Scientist: The target is GrlR, a negative regulator of type III secretion from Bradyrhizobium: MLKDGTYAAWYKTPLDHGTGIVHVADGQIWGRDSLMTYHGTCQIDGDRFTATVLTKRHTDGRATVFGNDQELTLTIEGSCPGKIATYTATAPQAPGMILHGTLILREQQPPPPEPPGQMPAFNPDKLPKLPKRSR

The starting nanobody, numbered sequentially along its chain, is: EVQLVESGGGLVQTGGSLRLSCTASGSISDLFFMGWYRQVPGTQYELVAGIFDFGITIYEDSVKGRFTISRDNAKNTLYLQMNSLKPEDTGMYYCAGESEEDLSKSWGQGTQVTVSS

In silico complex, binder last:
């Protein structure tokens, strides 16, 4: 079952992939990757879970893994029978695109910061994006 | 501001093996995630294998069972052992790392892997 704690996230679409950090506590989800912050809610039913997660951009200049510049509303369905959760996500802002992801519970997890309304400030990526591709 | 330098790429025949190394100029103990990425010309980058600071590994399906990622924090080095190589594994291989506090990736310059038939 999806337990309260901090998770490593890895996810992909046909267009791109990413990694992130996700916190779960008391039916709330929040976190970030190199591009977006996340906040939302989840419902847990045994080893199954659903969630609605809003994303907000914190770093300009790159498309989302859905291939657009939009802030997304993710509808998430998944399963977490152990320490590893698998899920799919869709967004109305990217119709027809399905994100597949994995959440892996970190072994050592202090209580996370307070959820949205007091989201942690963090310094967005100052380093260059992926190496340039030449044509 | 960690610099990453890959080595161990080269030309190898189908079925052969290579071991890639990625050595950091600074400590990797603060890196939340390190990974090996590859780019085949005309395609986007893909994650080949990754390892989190708590030791869990992930693999692209096409390399699972053939490739093994590992890290040695004392040597500040990430490894990719590549066995049973196929021509489809040909590409430029990049090492990257990302800290929990800093959401940006640090990238190496890449090492070429070429698998001949």

All structures and binding effects here are computed, not measured.

What does K105E, in the binder's CDR3, do?

Colleague: It is predicted to bind far worse. Lys105 has no stable contact with the target, yet with glutamate there the nanobody cannot be placed reliably. Reversing the charge may upset the loop or its electrostatics, but the contacts offer no explanation. The starting design remains the reference.

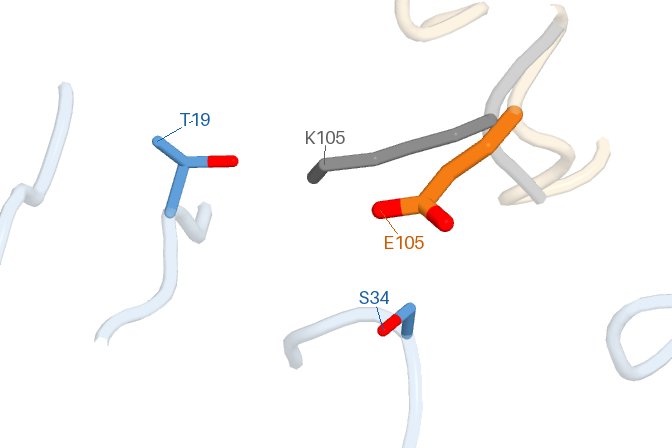
K105E overlaid on the reference pose near target Thr19 and Ser34, with the old side chain gray, the new one orange and target residues blue. Only one of the repeated predictions is pictured each time, with dashes for its possible hydrogen bonds; a bond that most other predictions lack is treated as absent in the text.

Scientist: What about L103I, in the same loop?

Colleague: That mutant ranks far worse. Leu103 rests against target Arg32, Asp33 and Ser34, whereas isoleucine gives no dependable binding mode. The two are equal in size, but isoleucine branches closer to the backbone, so shape may matter here as well as hydrophobicity.

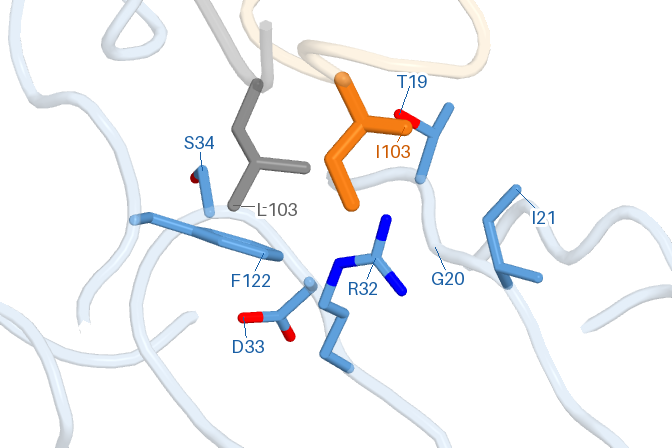
L103I, with target residues including Ile21, Arg32, Asp33 and Ser34.

Scientist: And glutamine at that position, L103Q?

Colleague: It is predicted to be very damaging too, and the complex becomes uncertain. Glutamine avoids the early branch but offers a polar amide where leucine lays a nonpolar tip on the target. Together, the two mutants suggest that this patch suits both the shape and the chemistry of leucine.

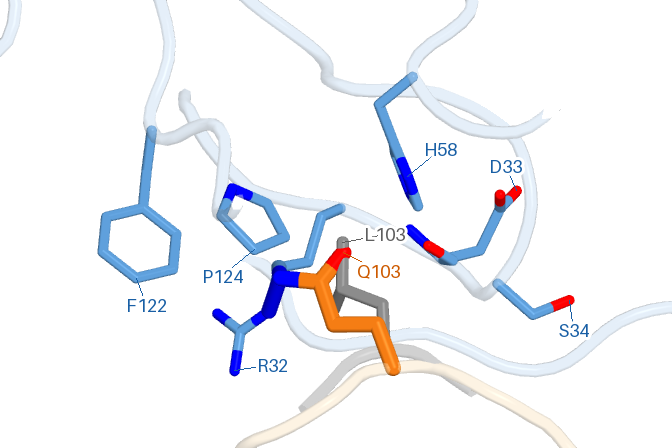
L103Q, with target residues including Arg32, Asp33 and Ser34.

Scientist: How does F54Y, in CDR2, fare?

Colleague: The modelled interface deteriorates sharply. Phe54 lies against target Ala8, Ile104 and Arg106, and the tyrosine mutant has no well-defined placement. The only addition is a hydroxyl, which may be hard to accommodate for lack of room or of a hydrogen-bond partner.

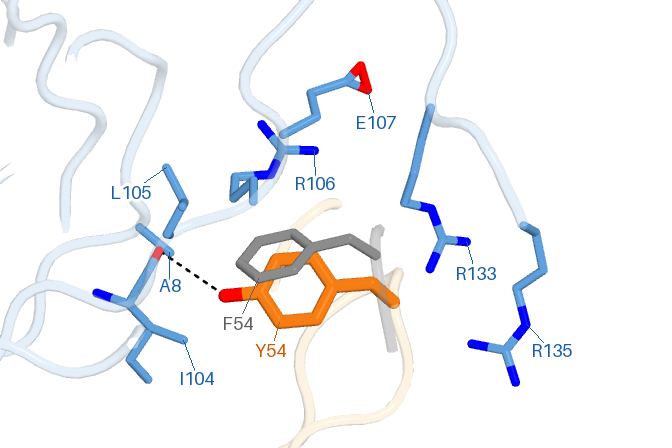
F54Y, with target residues including Ala8, Ile104 and Arg106.

Scientist: What happens with F32I/S99R/E101D, spanning CDR1 and CDR3?

Colleague: This combination ranks far below the reference. Beforehand, Phe32 touches target Ala8, Ile21 and Arg106, Glu101 only grazes target Arg32, and Ser99 has no lasting partner. The mutant removes a ring, adds a positive charge and shortens an acid. Its position on the target is too uncertain to interpret, and no single substitution can be blamed.

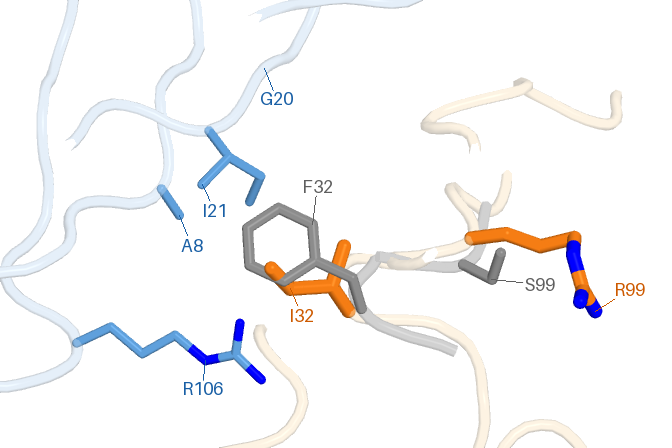
F32I and S99R, with target Ala8, Gly20, Ile21 and Arg106.

Scientist: And F32I/M34A/F54G, across CDR1 and CDR2?

Colleague: It is predicted to bind far better and becomes the reference. Ile32 keeps the contacts with target Ile21 and Arg106 but not Ala8. Gly54 gives up all the packing of Phe54, and binder position 34 makes no steady contact as either methionine or alanine.

The nanobody also shifts. Its Phe33 moves from target Thr19 to Trp10, its Phe52 gains contact with that tryptophan, and its framework Tyr37 forms a hydrogen bond to it. Trimming three bulky side chains may let the binder settle around the indole, a broad surface well suited to aromatic packing. The credit belongs to the set as a whole.

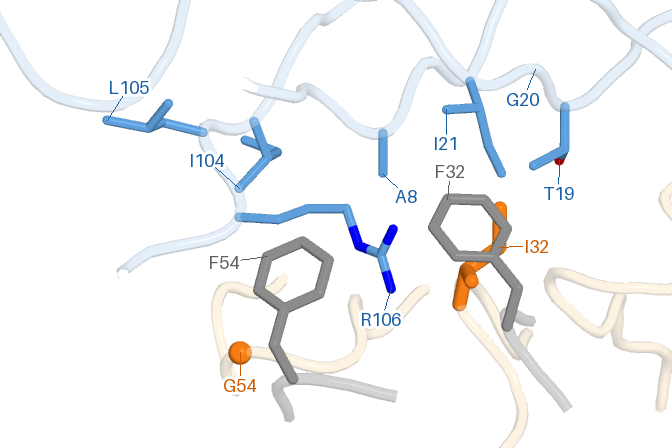
F32I and F54G, with target residues including Ala8, Ile21, Ile104 and Arg106.

Scientist: From that reference, what does F33Y/E100W/S104Q do?

Colleague: It ranks much worse. In CDR1, Tyr33 still meets target Trp10. In CDR3, Glu100 has a salt bridge to target Arg106, a backbone hydrogen bond with Arg32 and packing against Ile21. Trp100 instead spreads over target Thr6, Tyr7, Ala8, Ile21 and Arg106 without either polar link. Gln104 loses the serine's faint contacts with target Ser34 and Arg62.

As the binder moves, its Glu101 picks up a backbone hydrogen bond with target Arg32. However, Asp53 loses its salt bridge to target Arg106, Tyr37 its bond to target Trp10, and Phe52 its contact with target Ala8. Wider packing seems a poor trade for those interactions, though the substitutions are not separated.

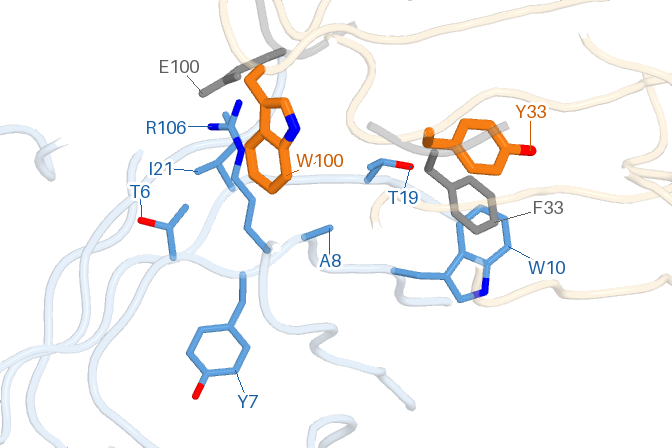
E100W and F33Y, with target residues including Ala8, Trp10, Ile21 and Arg106.

Scientist: How about F33Y/F52W/D53N?

Colleague: Predicted binding is far worse, with no trustworthy arrangement of the complex. In the reference, Phe33 and Phe52 share target Trp10, Phe52 also reaches target Ala8 and Ile104, and Asp53 pairs with target Arg106. Larger rings could crowd this cluster, while asparagine removes the charge behind the salt bridge. Either effect could contribute.

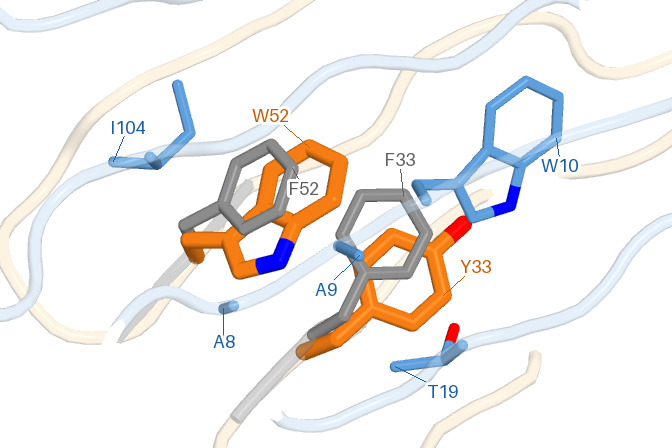
F52W and F33Y overlaid on the reference pose, with target residues including Ala8, Trp10 and Ile104.

Scientist: What does D53G do alone?

Colleague: It is predicted to be severely damaging. Glycine removes the CDR2 carboxylate that pairs with target Arg106, and no clear binding mode remains. That points to the salt bridge, although a second glycine beside Gly54 might also make the loop too flexible.

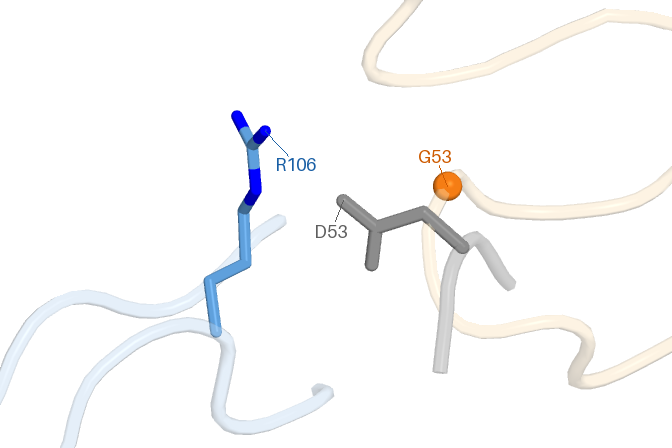
D53G beside target Arg106.

Scientist: And the combination F52N/D53Y/L103Y?

Colleague: The modelled interface deteriorates greatly, leaving the new contacts uncertain. Asparagine replaces the ring that lies on target Ala8, Trp10 and Ile104, and Tyr53 cannot supply a charge for target Arg106. Tyr103 puts a bulky ring where leucine now fits against target Ile21, Arg32, Asp33 and Ser34. Their individual costs cannot be told apart.

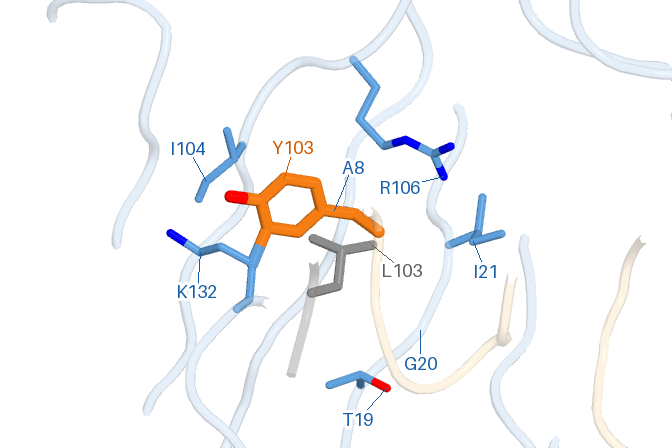
L103Y, with target residues including Thr19, Gly20 and Ile21.

Scientist: What is the result for D53Q?

Colleague: It ranks far worse, and the binder has no reliable placement. Glutamine can form hydrogen bonds, but it is longer than aspartate and neutral, so it cannot reproduce the ion pair with target Arg106. Backbone flexibility alone now looks a less likely explanation for this position's sensitivity.

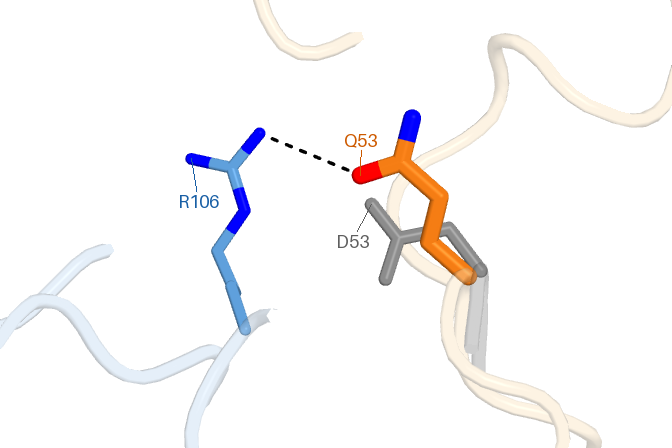
D53Q beside target Arg106.

Scientist: Further along CDR2, how does I56M compare?

Colleague: It is predicted to bind worse. Both isoleucine and methionine contact target Ile84 and Ile104, so the partners alone do not explain the loss. A compact, branched side chain may fit this hydrophobic patch more snugly than a long, flexible one.

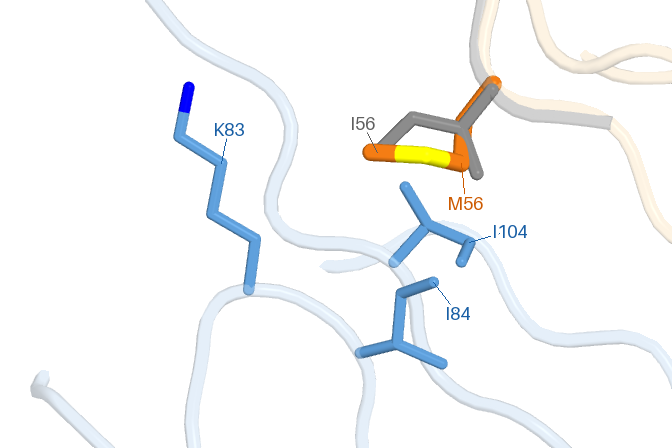
I56M, with target Lys83, Ile84 and Ile104.

Scientist: What about D53T?

Colleague: That substitution is predicted to be highly damaging, with no convincing complex. Threonine is close to aspartate in size but has no charge to offer target Arg106. Glycine, glutamine and threonine differ widely, so their shared lack of a carboxylate is the simplest explanation.

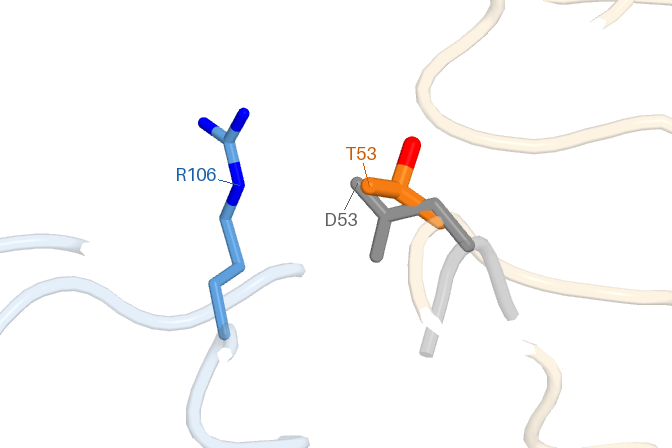
D53T beside target Arg106.

Scientist: How does F52W/I58E/L103D rank?

Colleague: Far worse than the reference, and its contacts cannot be assigned with confidence. Phe52 and Ile58 in CDR2 normally lean on target Trp10, while Leu103 covers target Ile21 and Arg32 through Ser34. The mutant enlarges the ring and turns both aliphatic residues into acids. Burying charges is costly, which plausibly contributes, but no substitution is isolated.

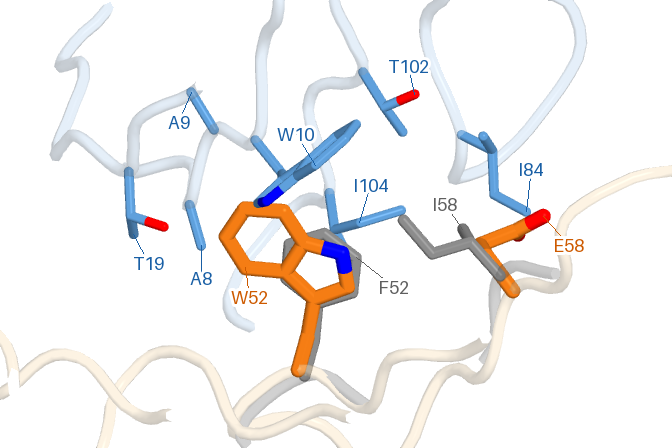
F52W and I58E overlaid on the reference pose, with target residues including Ala8, Trp10 and Ile104.

Scientist: In CDR1, what does F33I do?

Colleague: The mutant is predicted to bind much worse. Phe33 contacts target Trp10, while Ile33 touches target Ala8, Trp10 and Thr19. The binder shifts, and its Lys105 gains a hydrogen bond to target Thr19. These added contacts do not account for the decline. Perhaps a flat ring suits the tryptophan better than a branched chain does.

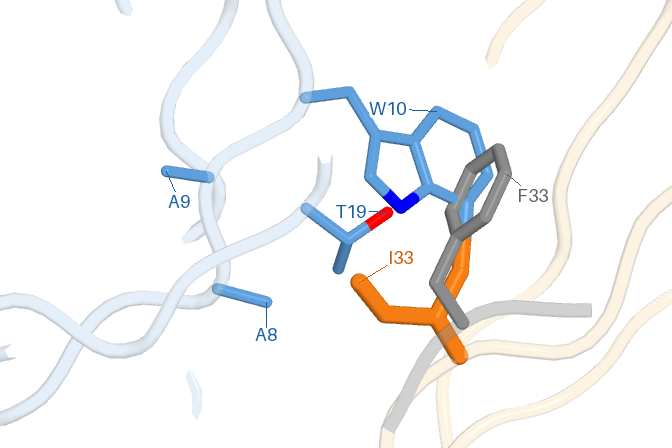
F33I, with target Ala8, Ala9, Trp10 and Thr19.

Scientist: And S99R on its own, in CDR3?

Colleague: The modelled interface improves, and this mutant becomes the reference. Neither serine nor arginine holds a steady contact with the target, so any benefit is presumably indirect, perhaps through loop conformation or charge balance beside the binder's acidic Glu98, Glu100 and Glu101. S99R also appears in the poorly ranked F32I/S99R/E101D, on a different background, so a combination's result need not apply to each member.

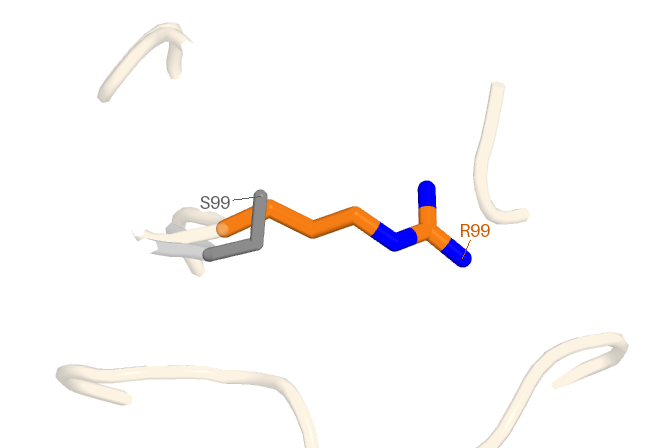
S99R, with no target residue near enough to be drawn.

Scientist: What about E100R, next door?

Colleague: It ranks far below the new reference, with no settled binding mode. Glu100 lies against target Ile21, makes a backbone hydrogen bond with Arg32 and pairs with Arg106. Arginine would bring a positive charge near both target arginines, probably turning attraction into repulsion.

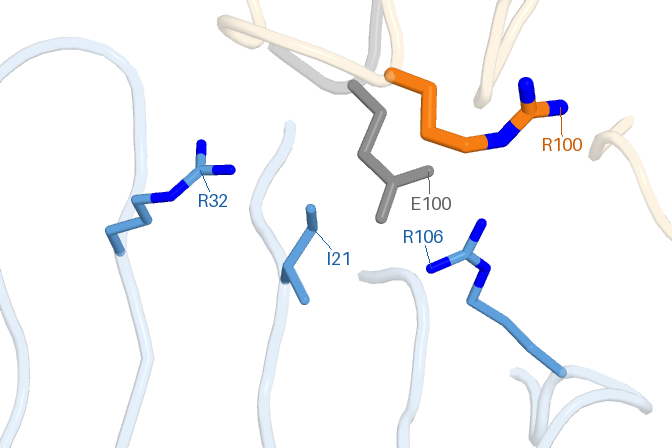
E100R overlaid on the reference pose, with target Ile21, Arg32 and Arg106.

Scientist: How does F52V/E100L/D102H fare?

Colleague: It is predicted to be very damaging, and the complex is poorly defined. Valine lacks the ring that spans target Ala8, Trp10 and Ile104, and leucine cannot form a salt bridge with target Arg106. Asp102 only brushes target Ser34. The first two substitutions are therefore likelier causes, though histidine cannot be excluded.

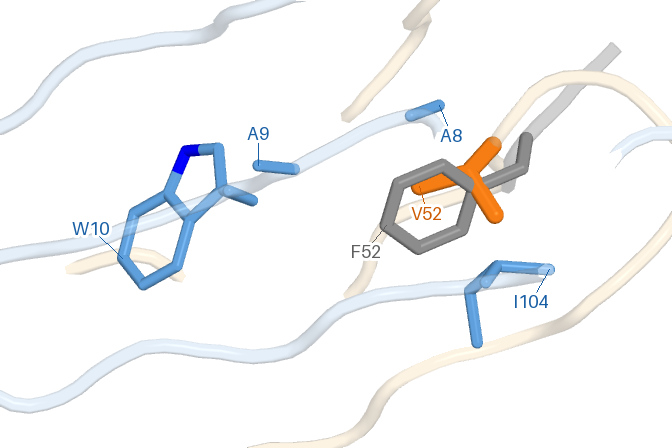
F52V overlaid on the reference pose, with target Ala8, Ala9, Trp10 and Ile104.

Scientist: Which design ranks best overall?

Colleague: The one carrying F32I/M34A/F54G/S99R, which is predicted to bind far better than the start and has a confidently modelled interface. Its sequence is: EVQLVESGGGLVQTGGSLRLSCTASGSISDLIFAGWYRQVPGTQYELVAGIFDGGITIYEDSVKGRFTISRDNAKNTLYLQMNSLKPEDTGMYYCAGEREEDLSKSWGQGTQVTVSS

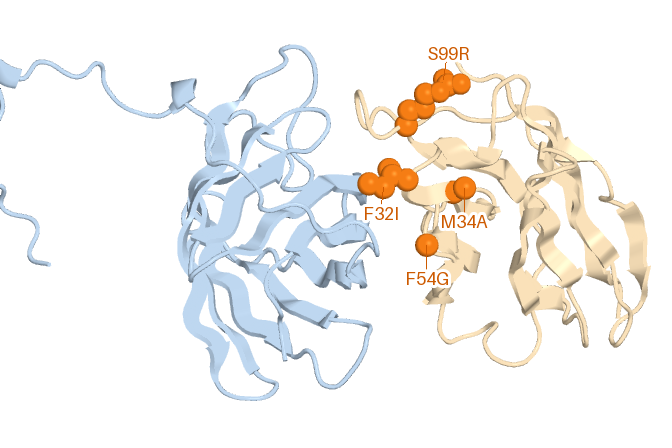
The final complex, with the target pale blue, the binder pale orange and the side chains changed by F32I/M34A/F54G/S99R as orange spheres.

Scientist: What does this target want from a binder?

Colleague: The predictions favor a hydrophobic cluster around target Trp10, built from binder Phe33, Leu47, Phe52 and Ile58, with a hydrogen bond from Tyr37. They also favor acids at binder positions 53 and 100, both paired with target Arg106. Leucine is preferred at 103, against target Gly20, Ile21 and Arg32 through Ser34, and isoleucine at 56, against target Lys83, Ile84 and Ile104.

Other modelled contacts support these: binder Glu60 pairs with target Lys12, Glu98 hydrogen-bonds to target Thr19, and binder Tyr37, Lys105 and Trp107 gather at target His17. Smaller side chains at binder positions 32, 34 and 54 are favored as a group, along with arginine at 99.

The predictions argue against neutralizing Asp53, reversing the charge of Glu100 or Lys105, and replacing Phe33 with isoleucine. Even swaps as mild as L103I and I56M rank worse, and touching more of the target does not by itself improve predicted binding.